Client: What is the target, and where does the binder sit on it?

Consultant: It is a DUF1934 domain-containing protein from Lactobacillaceae, possibly just one domain of it. The site is a set of strands and their connecting loops. All structures and binding changes here are computed predictions, not observations.

Client: The target sequence is: MKMIKTETAVQVSLKIEAMIDGEFERFTFQEAGRLVSLNDHQHYLTYTEHQAGQATPVRMRLDAGALSVTRNGARRTRLQFDPAAPTLSHYRTEYGVLSLQVETAEAVSEMDWAAAQGHLRLRYRLRNESGLIGNYYLDLSFER

The starting design, an 80-residue minibinder, is: MLTREELEEKYKQLVIAFLTLLWRAQQAGLYNNKKVIKIREKMRDVLKIPTDKELEKTVEKQEKIVKEFKEFLKEEAKKR

In silico complex, binder last:
């Protein structure tokens, strides 16, 4: 079956809350973005995050079983979210390589690809080689 | 007074801590903030991270050392 790539303009709302060493942090973004569907099984959300005067391109894969967030900032970062097993990524810098382990406690999504709208909630923990970095909550929505 | 082993462990843990803070700073859009740049420069200096030119010279020296060691082991193998 032949699939045709589609791209739809959307408004992206993202909130990330973190508890690190007993302190809360919150990051919120309201950005124009695009929902890109390569086929019935591969869906991506792209947008640019603006924070502290910096612009960071973001690409998220939203398919269940393949959730990931890639940020193309000063250093490329990628986190993969799999409730079934921890995932590992490497943050490479001139100072060394940080191994980040992502433990996904909860991933709940409600996606309507035809309407170009959806909602994703993630609860996850990040660990380095020394132990727990923090507990995270991610709340993403997008709509036309 | 800390032993060599205890210092090596602290060194490793502090590099991990720095990298974790740098990752967090990047997520906050602060990787190239003026204060973060100064902190990164301090860590670069402390860790003695070479410039590209210094790294090139280091690689040349490493190549000579590796070649010398290989030749030594080859000669020792002939004695067996």

How do they meet?

Consultant: Mainly through the binder's first helix. Its Leu19 and Trp23 cover a largely hydrophobic target patch that includes Tyr91, Leu98 and Leu100. Binder Phe18, Leu22 and, from the second helix, Arg40 gather around target Tyr95.

Client: Does binding get worse or better with L14A?

Consultant: Most likely neither, so the starting design remains the baseline. Position 14 is in the first helix, but neither leucine nor alanine makes steady contact with the target.

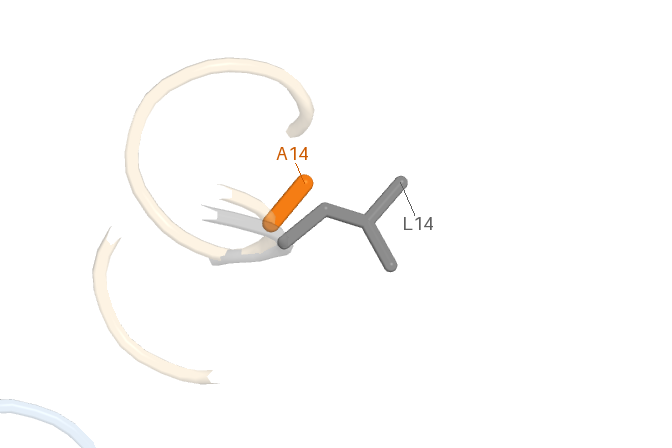
L14A, with no target residue near enough to draw; close-ups show old side chains in gray, new ones in orange and target residues in blue. Dashes in these pictures mark polar contacts in a single prediction; the description keeps to bonds found in a majority of the models.

Client: How does Q26V/Q27M alter the way the binder recognises the target?

Consultant: Predicted recognition worsens. Binder Gln26 hydrogen-bonds to target Tyr91 and the backbone of Arg75, which valine's side chain cannot do. Binder Met27 gains packing against target Arg71 and Thr77, but the lost polar contacts may outweigh it.

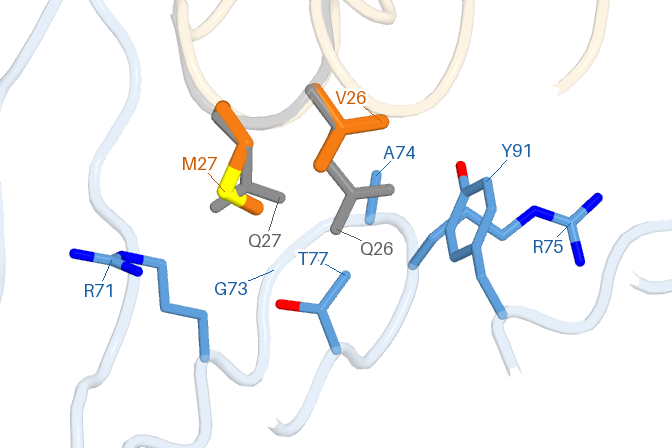
Q26V/Q27M beside target Arg71, Arg75, Thr77 and Tyr91.

Client: Would L19F be a step backward?

Consultant: Yes, predicted binding worsens greatly. Binder Leu19 lies along the target's Thr93 and Tyr95 through Leu98. Phenylalanine keeps most of that but loses Thr93, and binder Met43 leaves target Tyr95. A rigid ring may fit this surface poorly.

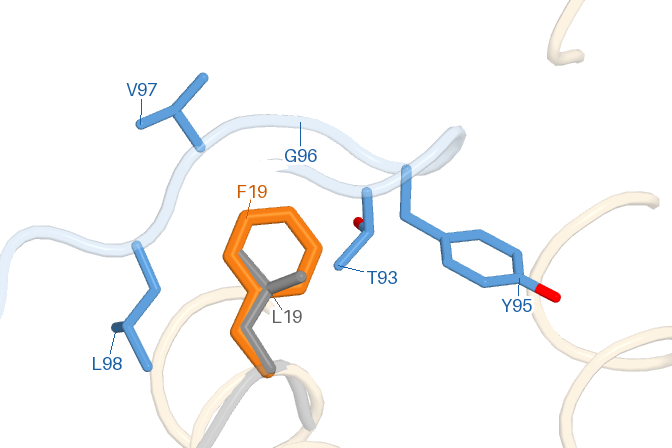
L19F against target Thr93, Tyr95, Gly96, Val97 and Leu98.

Client: What's the verdict on Q26V/R40I?

Consultant: Unfavourable, with far weaker predicted binding. Both replacements remove hydrogen-bonding side chains, binder Gln26 by target Tyr91 and binder Arg40 by target Tyr95. Losing both anchors could explain it, but this design cannot be placed reliably, so its contacts are unknown.

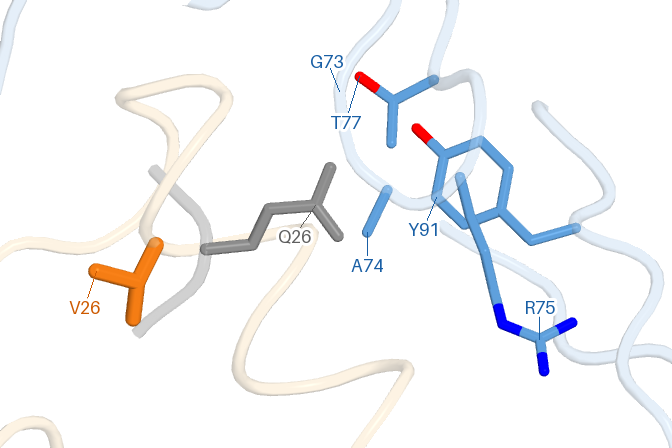
Q26V near target Ala74, Arg75 and Tyr91.

Client: Describe how E60K binds compared with the baseline.

Consultant: It is expected to bind about the same, and the baseline stays. The charge reverses on the binder's third helix, where neither side chain engages the target.

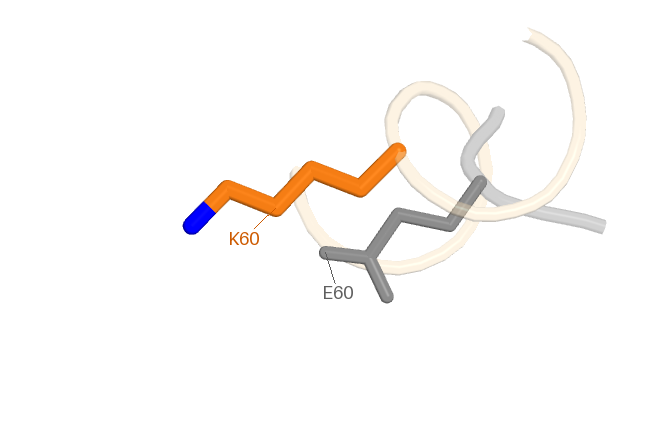
E60K, with no target residue within drawing range.

Client: Is binding worse or better with R40H?

Consultant: Much worse, most likely. Histidine still hydrogen-bonds to target Tyr95 and adds a bond to Glu94. However, binder Ile16, Leu19 and Leu22 lose packing on target Asn128, Val97 and Tyr95, respectively. Perhaps the shorter side chain makes its bonds at the expense of the first helix's fit.

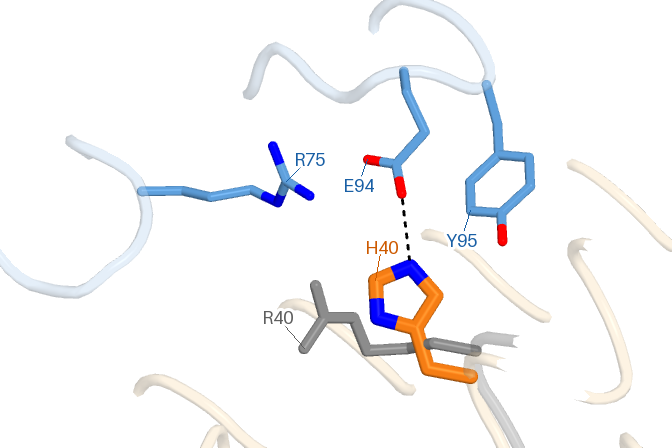
R40H with target Arg75, Glu94 and Tyr95.

Client: How does A28G affect recognition?

Consultant: Predicted recognition is essentially unchanged, so alanine stays. Binder Ala28 rests on target Phe27, which glycine only grazes. That small contact seems dispensable.

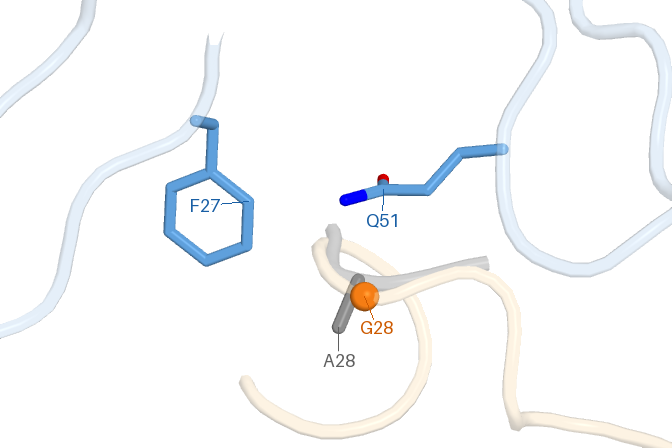
A28G near target Phe27 and Gln51.

Client: Would F18V/G29A set the binder back?

Consultant: Yes, predicted binding falls sharply, and no dependable pose emerges. Valine removes the ring that binder Phe18 lays against target Tyr95. Alanine may restrict the binder loop after the first helix, where Gly29 skims target Gln51 and Ala52. Either could be responsible.

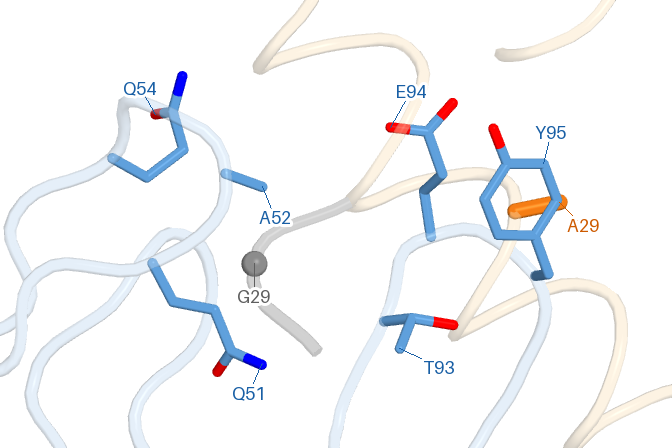
G29A, laid onto the earlier design's pose, near target Gln51, Ala52 and Gln54.

Client: And the verdict on Q26D/Q27M?

Consultant: Favourable: predicted binding improves, and this becomes the baseline. Binder Asp26 keeps hydrogen bonds to target Tyr91 and the Arg75 backbone, adds one to the Ala74 backbone, and forms a salt bridge with Arg71. Binder Met27 packs against target Arg71 and Thr77, and binder Trp23 gains a hydrogen bond to Thr77.

Q26V/Q27M has the same methionine, so aspartate outperforms valine, plausibly because a carboxylate suits backbone amides and a nearby arginine. Methionine's own contribution is unresolved.

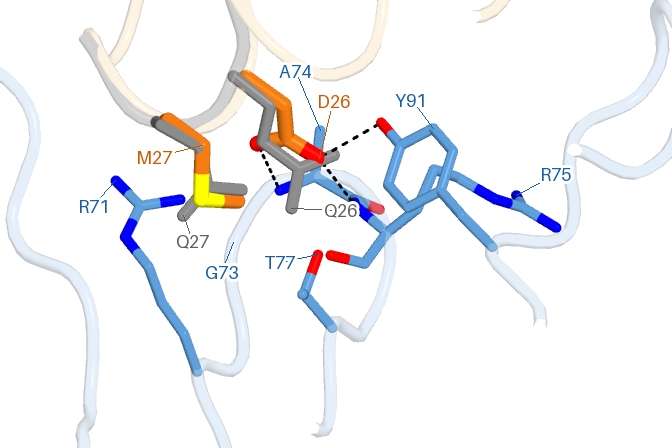
Q26D/Q27M among target Arg71, Ala74, Arg75, Thr77 and Tyr91.

Client: How does L22N/W23N bind relative to that baseline?

Consultant: Far more weakly, by prediction. Binder Leu22 loses its packing on target Thr93 and Tyr95. At binder position 23, asparagine retains target Tyr91 and Leu98 but gives up Thr77, Leu100 and Leu126. Small polar side chains probably leave this greasy surface poorly covered.

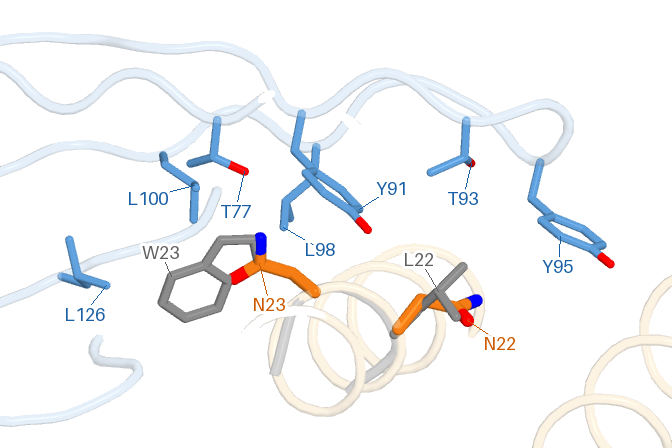
L22N/W23N facing target Tyr91, Tyr95, Leu98, Leu100 and Leu126.

Client: Does R40Y make binding worse or better?

Consultant: Worse, most likely. In this baseline, binder Arg40 forms a salt bridge with target Glu94 and hydrogen-bonds to Tyr95. Tyrosine hydrogen-bonds to target Arg75 and Glu94 instead, while binder Leu22 loses packing. Arginine's charge and flexible reach seem the better match.

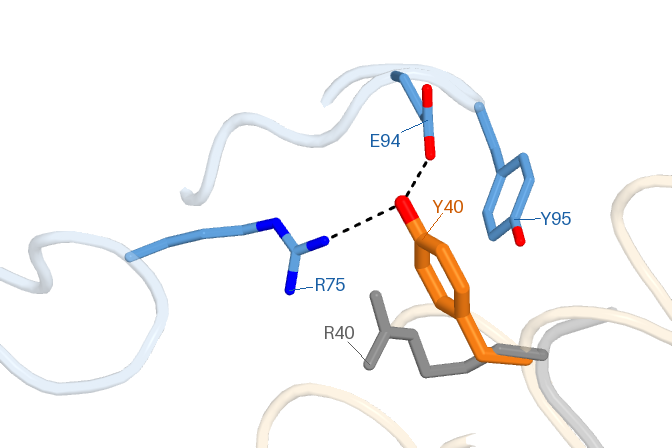
R40Y beside target Arg75, Glu94 and Tyr95.

Client: What does W23F/A28T do to recognition?

Consultant: It worsens in the prediction. Phenylalanine packs against the same target residues as binder Trp23, but lacks the ring NH that bonds to target Thr77. Binder Thr28 settles against target Phe27. The missing bond and smaller ring are plausible causes, though threonine could contribute.

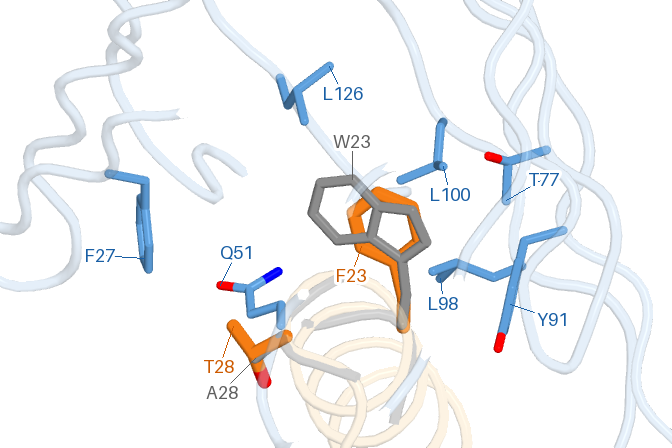
W23F/A28T with target Phe27, Thr77, Tyr91 and Leu98.

Client: Would G29K/L30M be a step backward?

Consultant: Yes, predicted binding worsens. Binder Lys29 gains a salt bridge to target Glu49 but brings positive charge near target Arg71, which loses its bonds to binder Asp26. Binder Leu30 only brushes target Ala52, and methionine makes no steady contact. The loop may tolerate these changes poorly.

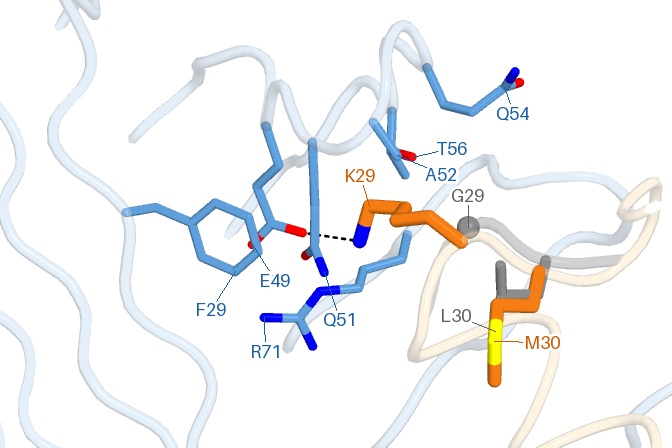
G29K/L30M near target Glu49, Gln51, Ala52 and Arg71.

Client: What's the verdict on L22F?

Consultant: Unfavourable, with weaker predicted binding. The ring keeps leucine's contacts with target Thr93 and Tyr95 and adds Ala74. Yet binder Met27 loses a backbone bond to target Arg71, and binder Tyr31 leaves target Arg75. The extra bulk may displace its neighbours.

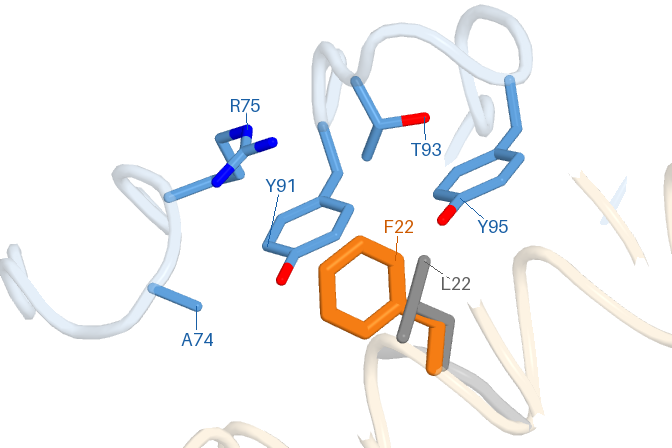
L22F beside target Ala74, Thr93 and Tyr95.

Client: Describe how L47M binds compared with the baseline.

Consultant: It is predicted to bind more tightly and becomes the baseline. Both side chains reach from the binder's second helix to target Tyr95. Elsewhere, binder Lys74 gains packing on target Glu23, while binder Arg44 loses its salt bridge to target Glu94. Flexible methionine may sit better against the ring, but the contacts don't clearly explain the gain.

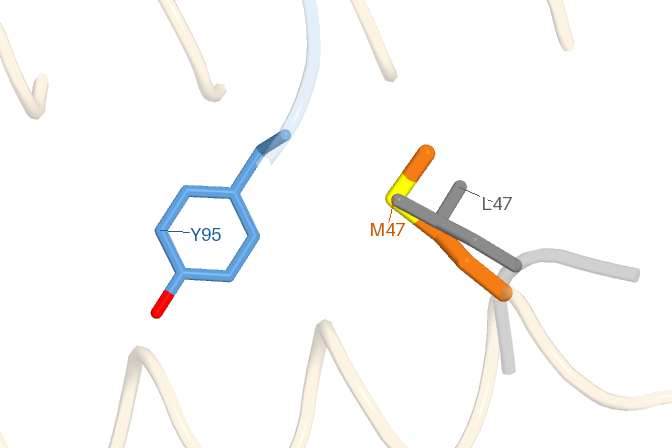
L47M against target Tyr95.

Client: Is binding worse or better with M27R?

Consultant: Most likely neither, so methionine stays. Arginine gains a salt bridge to target Glu49 and packing on target Phe27 and Phe29. It also sits near the like-charged target Arg71, which loses its salt bridge to binder Asp26. The gains and losses appear to cancel.

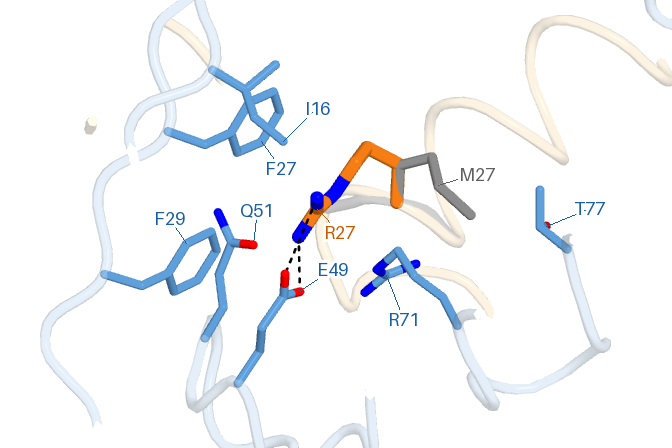
M27R among target Phe27, Phe29, Glu49 and Arg71.

Client: How does K74N alter recognition?

Consultant: Predicted recognition is about the same, and lysine stays. The third helix loses its salt bridge to target Glu23, while binder Lys70 forms one with target Asp21. These peripheral charge pairs may be interchangeable.

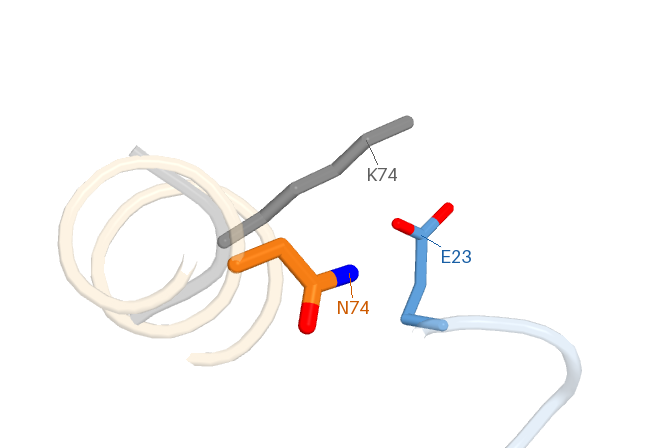
K74N near target Glu23.

Client: Would R40K/M47L be a step backward?

Consultant: Yes, predicted binding worsens. Binder Lys40 stays against target Tyr95 but, despite its charge, misses the salt bridge to target Glu94. The restored binder Leu47 makes no steady contact. Since this also undoes a favourable replacement, lysine cannot be singled out.

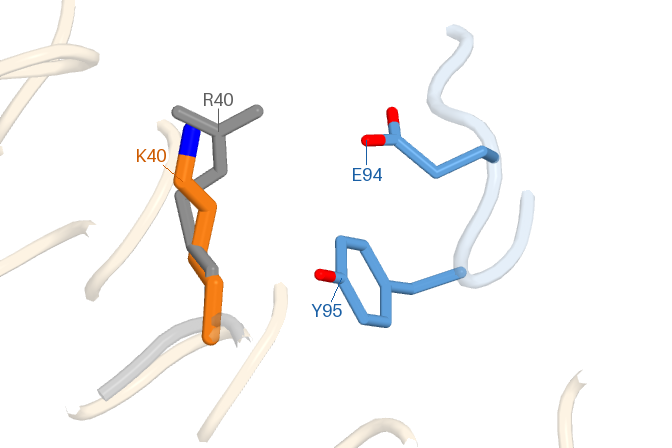
R40K beside target Glu94 and Tyr95.

Client: What's the verdict on T20V/G29L?

Consultant: Unfavourable, with weaker binding expected. Valine lacks the hydroxyl that lets binder Thr20 bond to target Asn128, though it packs on target Leu98 and Ile133. Binder Leu29 adds packing around target Gln51, but binder Trp23 loses its contact with target Leu98 and its bond to Thr77. The added hydrophobic contact apparently fails to compensate, and either replacement could be at fault.

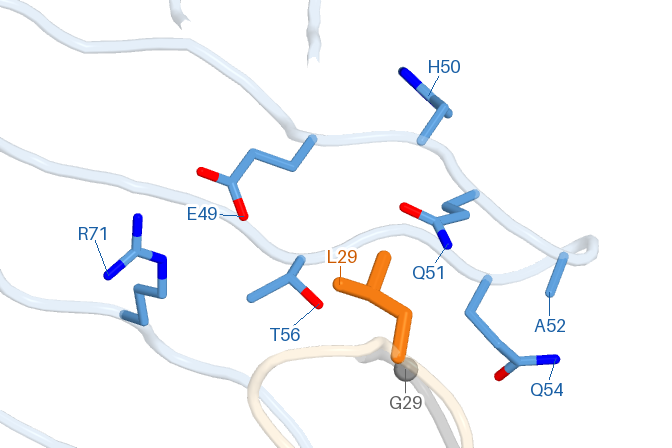
G29L beside target Glu49, His50, Gln51 and Gln54.

Client: Which design comes out best overall?

Consultant: The one carrying Q26D/Q27M/L47M. It is predicted to bind far better than the start, with a confidently modelled interface.

Its sequence is: MLTREELEEKYKQLVIAFLTLLWRADMAGLYNNKKVIKIREKMRDVMKIPTDKELEKTVEKQEKIVKEFKEFLKEEAKKR

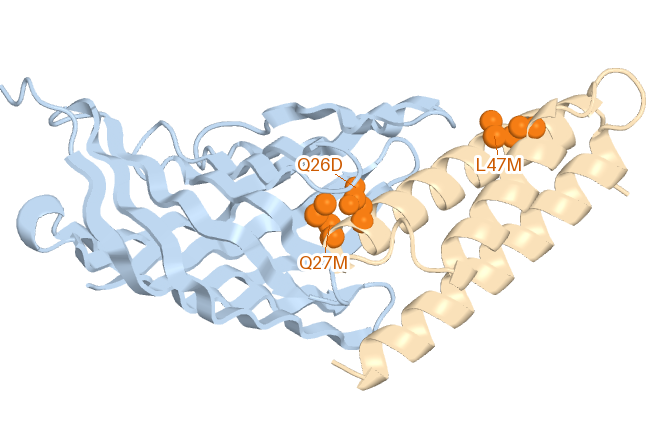
The final complex, with the target pale blue, the binder pale orange and side chains that differ from the start as orange spheres.

Client: So what does this target want from a binder?

Consultant: The predictions favour a closely fitted hydrophobic core: binder Leu19 along the target loop containing Tyr95, and Trp23 over target Tyr91, Leu98, Leu100 and Leu126. Around target Tyr95, they favour binder Phe18, Leu22, Met47 and Arg40, whose charge also pairs with target Glu94.

At binder position 26 they favour aspartate, facing target Arg71, Tyr91 and the Ala74 and Arg75 backbone. Binder Thr20 and Gly29 are worth keeping, although, like Phe18, they are only replaced in pairs. Positions 14, 27, 28, 60 and 74 each tolerate an alternative.

They disfavour phenylalanine at 19 or 22, histidine or tyrosine at 40, and designs that shrink Trp23 or strip the polar group from 26. Extra contacts seem to help little when they disturb the existing fit.